Scientist: The target is a MarR family winged helix-turn-helix transcriptional regulator from Eubacteriales: MYNLTHTQFVILAVIEELTEQKICVTQKKISDFSMIDVMTISSTVRLLEKKELICRLPSKTDTRANSLSNTKVGKETLSKAVKTVDKIDAEFFFENKQKNTDFQKDLLRLIRKNKEI

The starting antibody Fv, with VH and VL each numbered sequentially, is: VH: DVQLQESGPSLVKPSQTLSLTCSVTGDSITYDFWSWIRKFPGNRLEYMGYVGEDGEARYNPSLKSRISITRDTSKNQYYLDLNSVTTEDTATYYCANDDFAYWGQGTLVTVSA VL: DIVLTQSPATLSVTPGNSVSLSCRASQSVDELLHWYQQKSHESPRLLIKYTDILESGIPSRFRGRGRGTRFRLSINSVETEDFGMYFCQQLGIFPVTFGGGTKLEIK

The two are predicted to dock like this:
């Protein structure tokens, strides 16, 4: 809807959630939290970084294992996408009730925590 | 620049284990994911699997329990073991980095009696 | 597994003409699709990443487009160095899969 794929949306949301929890945001942790394969996370993170929706936190000595963060634009894009997801919930419910229910629970948890910022 | 180089035997007998090494320079294999891919006669490419951070690996289900991908970060090398090979495993084997921008030059492994 | 179907299998072209190669995915892979060139006795060479991002050092006559299940690689004004095999690769859903390839040959 806002030029975000499902996986891109989930990654931005998980980064925001883990950041709010004060957890160091690594690709492994995003994978564990989202249940998306870590290779898919890695590929999507590289694209989001190129689009300047996320960045790596600075390190004096270090590596690509450093923490990930949503940029200001990334946070704004996520906020707009959250509102759009509410409008399409009916399509998820109608087509795949069990899958939509699990997705809705995960999404609502992430959205609720994101909105309580 | 990142460089990857495959090494290992070019001939393996059926039922044996195919063992290859990928030596990496210009980057540390401690981070990201490091892959093995093979190309069969007839130009069909098959992704075999990767080893990632903390040495965790994931494999193409088509290879089931025959495959093992491991690493040695002190040597900056990662390895492919493919068990119980048959002539259908004859292929050119490549190692590649996680975004597939860098590939080794490939090594042809023939499985023949 | 995601099946990538490339068409045509072989494409004969006179240098200077433009071509377009097709890659179709059996289900959506979003934008997570790469294009490669492979010449005889060489490793695959990454041309286009994430559908439409030109890899560093690749001539601008190469262009990618698509999303979801339908992708195309265009080569404007084919040069003699462009002949060889072209593969698409999806990274959206594990395991990573490749298309069967399109052979670009001189006519």
């Amino acid at each position: 809807m806002y030029n975000l794929t499902h996986t891109q949306f989930v990654i931005l949301a998980v980064i925001e959630e883990l950041t709010e929890q004060k957890i160091c945001v690594t690709q492994k942790k995003i994978s564990d939290f989202s249940m998306i394969d870590v290779m898919t996370i890695s590929s999507t993170v590289r694209l989001l970084e190129k689009k300047e929706l996320i960045c790596r936190l600075p390190s004096k000595t270090d590596t690509r294992a450093n923490s990930l963060s949503n940029t200001k634009v990334g946070k704004e894009t996520l906020s707009k996408a959250v509102k759009t997801v509410d409008k399409i919930d009916a399509e998820f419910f109608f087509e795949n009730k069990q899958k939509n229910t699990d997705f809705q629970k995960d999404l609502l948890r992430l959205i609720r925590k994101n909105k309580e910022i | 620049d990142v460089q990857l180089q495959e090494s290992g035997p070019s001939l393996v007998k059926p039922s044996q284990t195919l063992s290859l090494t990928c030596s990496v320079t210009g980057d540390s294999i401690t981070y990201d994911f490091w892959s093995w891919i093979r190309k069969f006669p007839g130009n069909r490419l098959e992704y075999m699997g990767y080893v990632g951070e903390d040495g965790e690996a994931r494999y193409n289900p088509s290879l089931k329990s025959r495959i093992s991908i491991t690493r040695d970060t002190s040597k900056n090398q990662y390895y492919l073991d493919l068990n119980s090979v048959t002539t259908e495993d004859t292929a050119t084997y490549y190692c590649a980095n996680d975004d597939f921008a860098y590939w080794g030059q490939g090594t042809l492994v023939t499985v023949s009696a | 597994d995601i099946v990538l179907t490339q068409s045509p299998a072989t494409l004969s072209v006179t240098p200077g003409n433009s071509v377009s190669l097709s890659c179709r995915a059996s289900q959506s892979v979003d934008e997570l699709l790469h294009w490669y060139q492979q010449k005889s006795h060489e490793s695959p060479r990454l041309l286009i990443k994430y559908t439409d991002i030109l890899e560093s050092g690749i001539p601008s006559r190469f262009r990618g487009r698509g999303r979801g299940t339908r992708f195309r690689l265009s080569i404007n004004s084919v040069e003699t160095e462009d002949f060889g095999m072209y593969f698409c690769q999806q990274l959206g859903i594990f395991p990573v899969t490749f298309g069967g390839g399109t052979k670009l040959e001189i006519k």

Colleague: The structures, and whether an edit strengthens, weakens or maintains binding, are computed rather than measured.

Scientist: What happens with glutamine in place of VH Asp32 and tryptophan in place of VL Glu31?

Colleague: VH Asp32 forms a salt bridge with target Arg64, while VL Glu31 pairs with target Lys51 and rests against Leu47. The variant comes out far behind in the prediction, with no reliable placement on the target. Removing acids that face basic residues may be responsible.

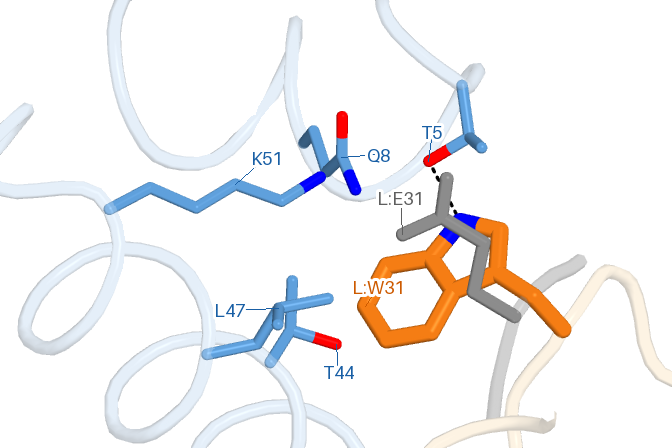
Tryptophan in place of VL Glu31 near target Leu47 and Lys51, with the old side chain gray, the new one orange and target residues blue. These views use one predicted model apiece and draw its polar contacts as dashes; the text follows the consensus of the predictions, so the two can differ.

Scientist: What about phenylalanine in place of VH Arg58, with asparagine in place of VL Leu91?

Colleague: The arginine makes a salt bridge with target Asp37, and the leucine grazes target Thr40 and Ser43. This is a poorer predicted binder. The asparagine gains a backbone hydrogen bond to Ser43, but the phenylalanine only brushes target Asp37 and Val38. The lost charge pair may outweigh the gain.

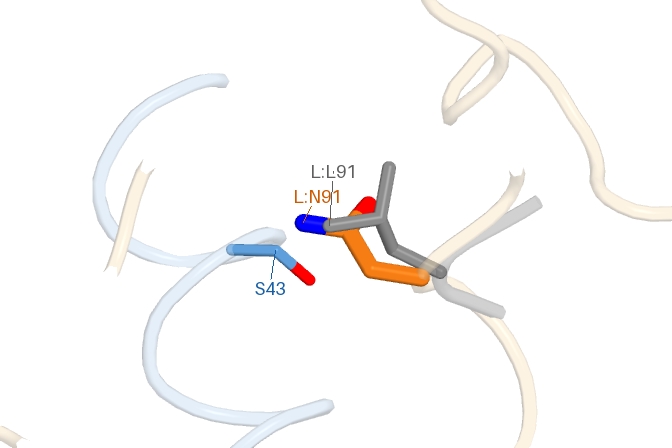
Asparagine in place of VL Leu91, beside target Ser43.

Scientist: And tyrosine in place of VH Asp98, with isoleucine in place of VL Glu31?

Colleague: Those acids pair with target Arg46 and Lys51, respectively. The combination is computed to be strongly unfavorable and yields no trustworthy complex. Lost charge complementarity is again plausible, though neither edit can be blamed alone.

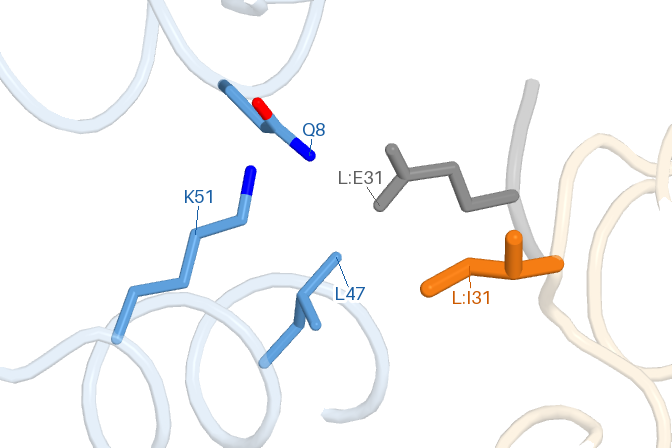
Isoleucine in place of VL Glu31, near target Gln8, Leu47 and Lys51.

Scientist: How about phenylalanine in place of VH Asp99 and alanine in place of VL Gly92?

Colleague: The aspartate forms a salt bridge with target Arg46, and the glycine backbone hydrogen bonds to target Thr40. The prediction is about level, so the starting design remains the baseline. The ring lies against target Ser42 and Arg46, perhaps compensating for the missing charge, and alanine preserves the backbone bond.

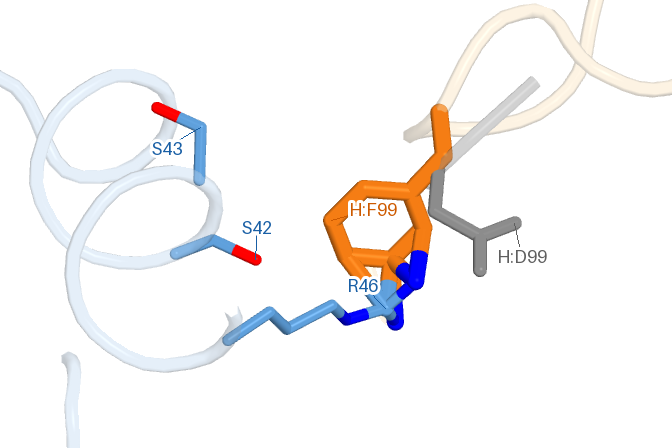
Phenylalanine in place of VH Asp99, near target Ser42, Ser43 and Arg46.

Scientist: What of aspartate in place of VH Tyr31 and glutamate in place of VH Asp99?

Colleague: The tyrosine leans on target Thr63 and Ala65, while VH Asp99 pairs with target Arg46. Predicted binding is essentially unchanged. The new aspartate finds no lasting partner, but glutamate keeps the salt bridge and VH Asp32 also reaches Arg46, which may offset the lost packing.

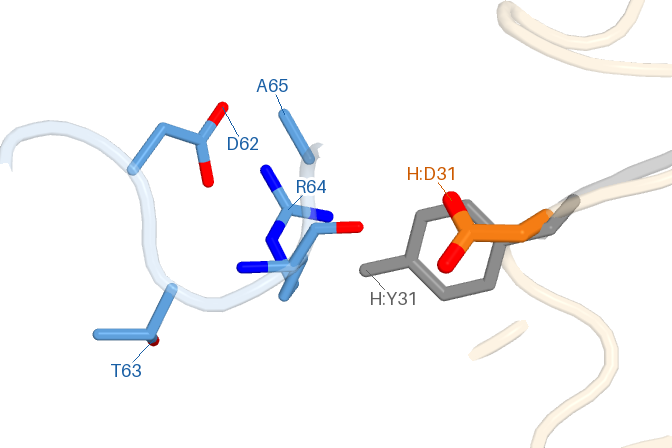
Aspartate in place of VH Tyr31, beside target Asp62 through Ala65.

Scientist: And tyrosine in place of VH Asp32, by itself?

Colleague: That aspartate pairs with target Arg64. The variant roughly ties the baseline in the prediction and is not kept. Tyrosine only skims target Arg64 and Asn66, so this salt bridge looks dispensable. That casts suspicion on the VL tryptophan in the first variant, although its companion edit there is glutamine.

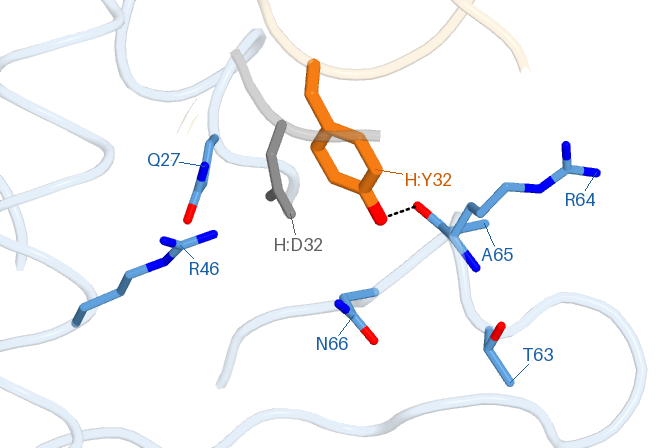
Tyrosine in place of VH Asp32, near target Arg46, Arg64 and Asn66.

Scientist: What about isoleucine in place of VH Phe33, with lysine in place of VL Ile93?

Colleague: VH Phe33 sits against target Val38 and Ser42, and VL Ile93 grazes target Thr40. The pair is computed to be neutral, leaving the baseline as it is. The new isoleucine covers the ring's partners plus target Met39, suggesting that an aliphatic group can serve here. The lysine stays peripheral.

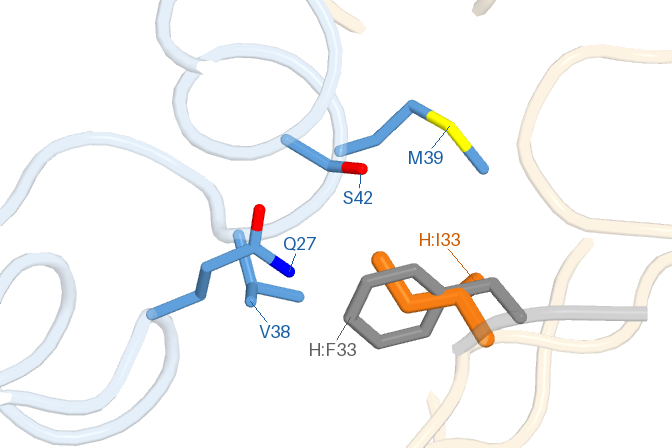
Isoleucine in place of VH Phe33, near target Val38, Met39 and Ser42.

Scientist: And tyrosine in place of VH Phe33, with alanine in place of VH Gly52?

Colleague: The phenylalanine contacts target Val38 and Ser42, whereas the glycine, in CDR-H2, has no consistent partner. This variant comes out ahead in the prediction and becomes the baseline. Tyrosine settles against target Met39 and Ser42, alanine brushes Val38, and VL Leu91 gains a backbone hydrogen bond to target Ser43. Meanwhile, VH Tyr47 leaves Met39 and VL Phe94 leaves target Asp37. A better seat on this helix may explain the gain, which belongs to the edits jointly.

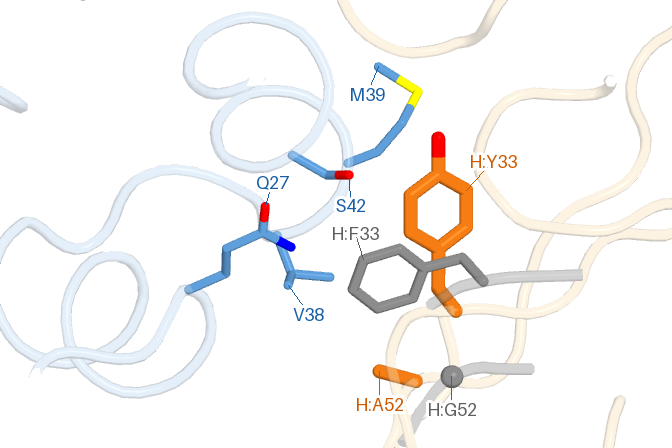
Tyrosine in place of VH Phe33 and alanine in place of VH Gly52, near target Val38, Met39 and Ser42.

Scientist: What happens with alanine in place of VL Leu91 and lysine in place of VL Phe94?

Colleague: The leucine has that bond to target Ser43, and the phenylalanine now rests on target Met39. The result is a poorer predicted binder. Alanine loses the bond, and lysine forms a salt bridge with target Asp37 while VH Arg58 loses its own. The added charge seems merely to displace an existing partner.

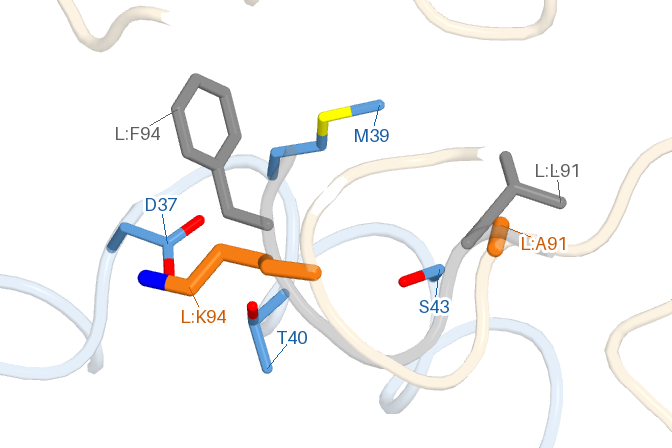
Lysine in place of VL Phe94 and alanine in place of VL Leu91, near target Asp37, Met39 and Ser43.

Scientist: How about leucine in place of VH Tyr50 and phenylalanine in place of VH Ala52?

Colleague: The tyrosine hydrogen bonds to target Asp37 and covers Val38 and Met39; the alanine lightly contacts Val38. These edits are computed to be unfavorable. Phenylalanine presses against Val38, but leucine hardly reaches Met39 and lacks a hydroxyl. A neighboring ring apparently cannot take over the tyrosine's role.

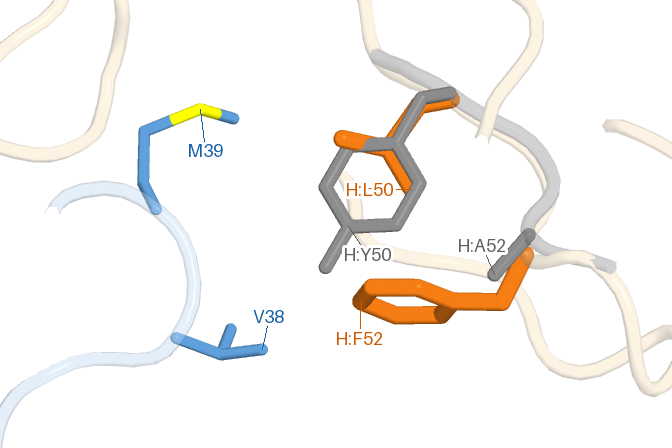
Leucine in place of VH Tyr50 and phenylalanine in place of VH Ala52 near target Val38 and Met39, with the old binder overlaid on the new pose.

Scientist: And lysine in place of VH Arg58?

Colleague: The arginine lies against target Asp37 in a salt bridge. Lysine gives a better predicted binder, which becomes the baseline. The bridge persists, the VH Tyr50 hydrogen bond moves from Asp37 to the target Val38 backbone, VL Phe94 regains Asp37, and VL Leu32 meets target Thr44. The smaller charged group may let its neighbors fit more closely.

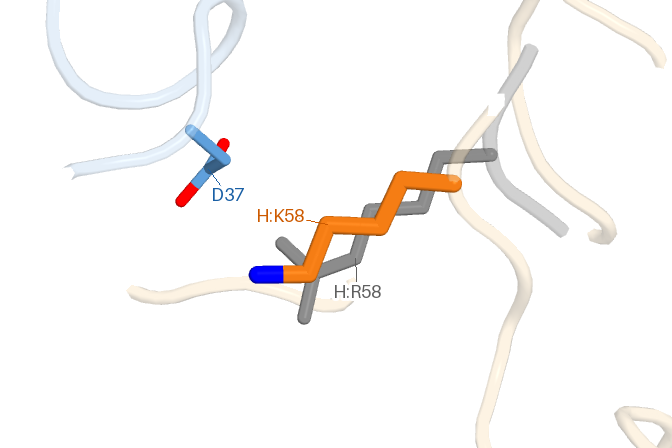
Lysine in place of VH Arg58, beside target Asp37.

Scientist: What about isoleucine in place of VH Tyr50?

Colleague: That tyrosine now bonds to the target Val38 backbone while covering Val38 and Met39. The variant falls far behind in the prediction. No dependable bound arrangement emerges, but as a lone edit it suggests that a short, branched side chain cannot replace the ring's reach and hydroxyl.

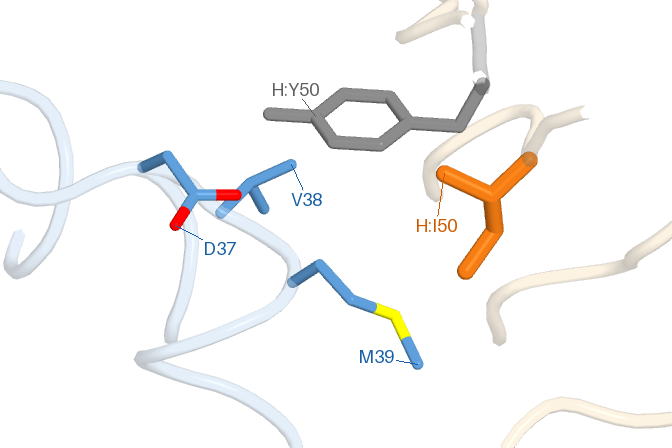
Isoleucine in place of VH Tyr50, near target Asp37, Val38 and Met39.

Scientist: And glutamate in place of VH Asp54, with glycine in place of VL Leu91?

Colleague: In this baseline the aspartate pairs with target Lys28, and the leucine backbone bonds to target Ser43. The computed effect is unfavorable. Glycine keeps that bond, but glutamate scarcely meets Lys28, VH Asp27 loses target Arg64, and some VL packing on target Ser43 and Thr44 disappears. Either the longer acid or a more flexible CDR-L3 could be responsible.

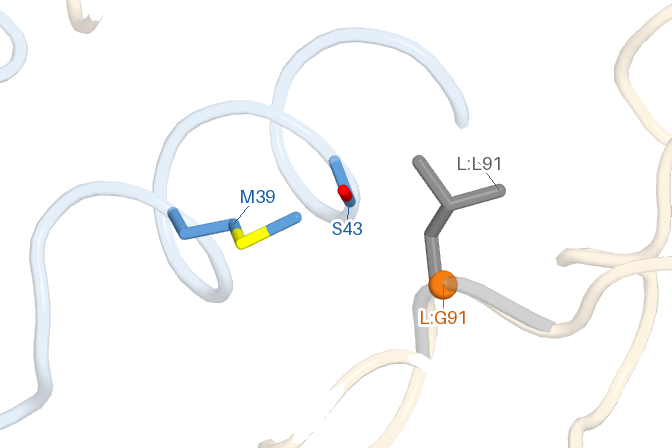
Glycine in place of VL Leu91, near target Met39 and Ser43.

Scientist: What of tyrosine in place of VH Asp27, with asparagine in place of VL Leu91?

Colleague: The aspartate forms a salt bridge with target Arg64, and the leucine bonds to target Ser43. This variant comes out behind in the prediction. Asparagine retains the backbone bond, but tyrosine has no stable contact, and the hydrogen bonds from VH Tyr31 to target Asp62 and VH Tyr50 to target Val38 vanish. Losing the acid may loosen VH, though the asparagine could also contribute.

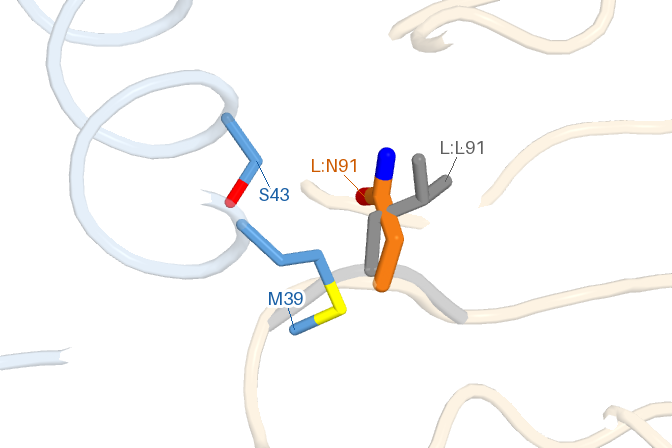
Asparagine in place of VL Leu91, near target Met39 and Ser43.

Scientist: How about glutamate in place of VH Asp98 and glutamine in place of VL Ile93?

Colleague: By now the aspartate only grazes target Ser42, and the isoleucine target Met39. The pair is computed to be favorable and joins the baseline. Glutamate forms a salt bridge with target Arg46 and hydrogen bonds to target Gln27 and Ser42, while glutamine stays marginal and VH Lys58 loses its bridge to target Asp37. The acid's extra reach is the likely reason, although no variant isolates it.

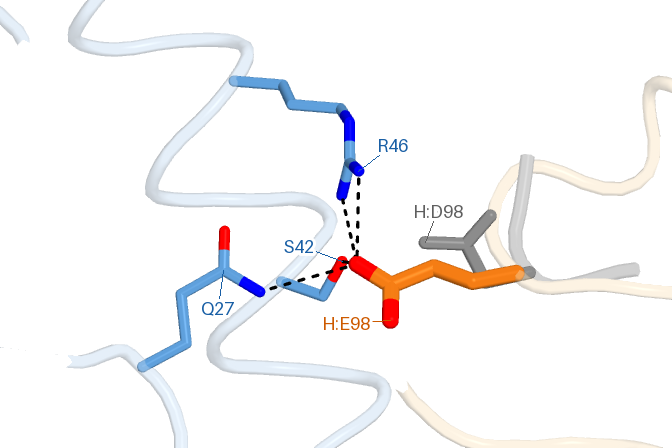
Glutamate in place of VH Asp98, near target Gln27, Ser42 and Arg46.

Scientist: Which design is best overall?

Colleague: That one, a far better predicted binder than the start, with a confidently modelled interface. It carries VH Tyr33, Ala52, Lys58 and Glu98, plus VL Gln93: VH: DVQLQESGPSLVKPSQTLSLTCSVTGDSITYDYWSWIRKFPGNRLEYMGYVAEDGEAKYNPSLKSRISITRDTSKNQYYLDLNSVTTEDTATYYCANEDFAYWGQGTLVTVSA VL: DIVLTQSPATLSVTPGNSVSLSCRASQSVDELLHWYQQKSHESPRLLIKYTDILESGIPSRFRGRGRGTRFRLSINSVETEDFGMYFCQQLGQFPVTFGGGTKLEIK

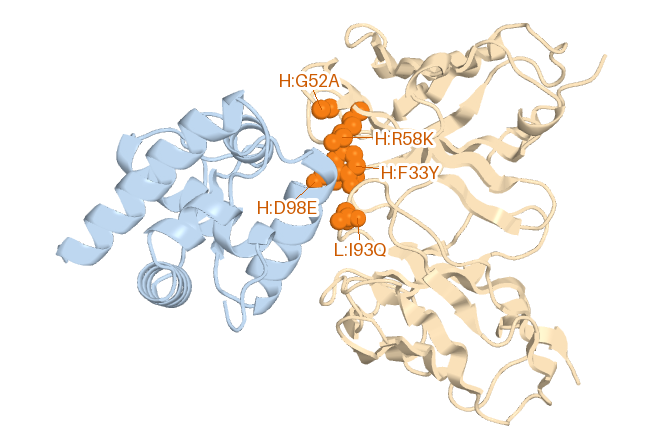
The whole final complex, with the target pale blue, the binder pale orange and side chains that differ from the start as orange spheres.

Scientist: So what does this target want from a binder?

Colleague: The predictions favor hydrophobic cover over target Val38 and Met39. Tyrosine at VH position 50 has the clearest support, joined by VH Tyr33, VL Phe94 and VL Val96. Beside target Asp37, lysine is preferred to arginine at VH position 58.

Around that patch, they favor acids of suitable length facing the target's basic residues: VH Glu98 at Arg46, VH Asp54 and Glu56 at Lys28, VH Asp27 at Arg64, and VL Asp30, Glu31 and Asp52 around Lys50 and Lys51. VH positions 32 and 99 appear to tolerate aromatics.

They argue against aliphatic replacements for VH Tyr50. More tentatively, since the evidence comes from paired edits, they disfavor hydrophobic replacements for VL Glu31, giving up VL Leu91, and adding a competing positive charge near target Asp37.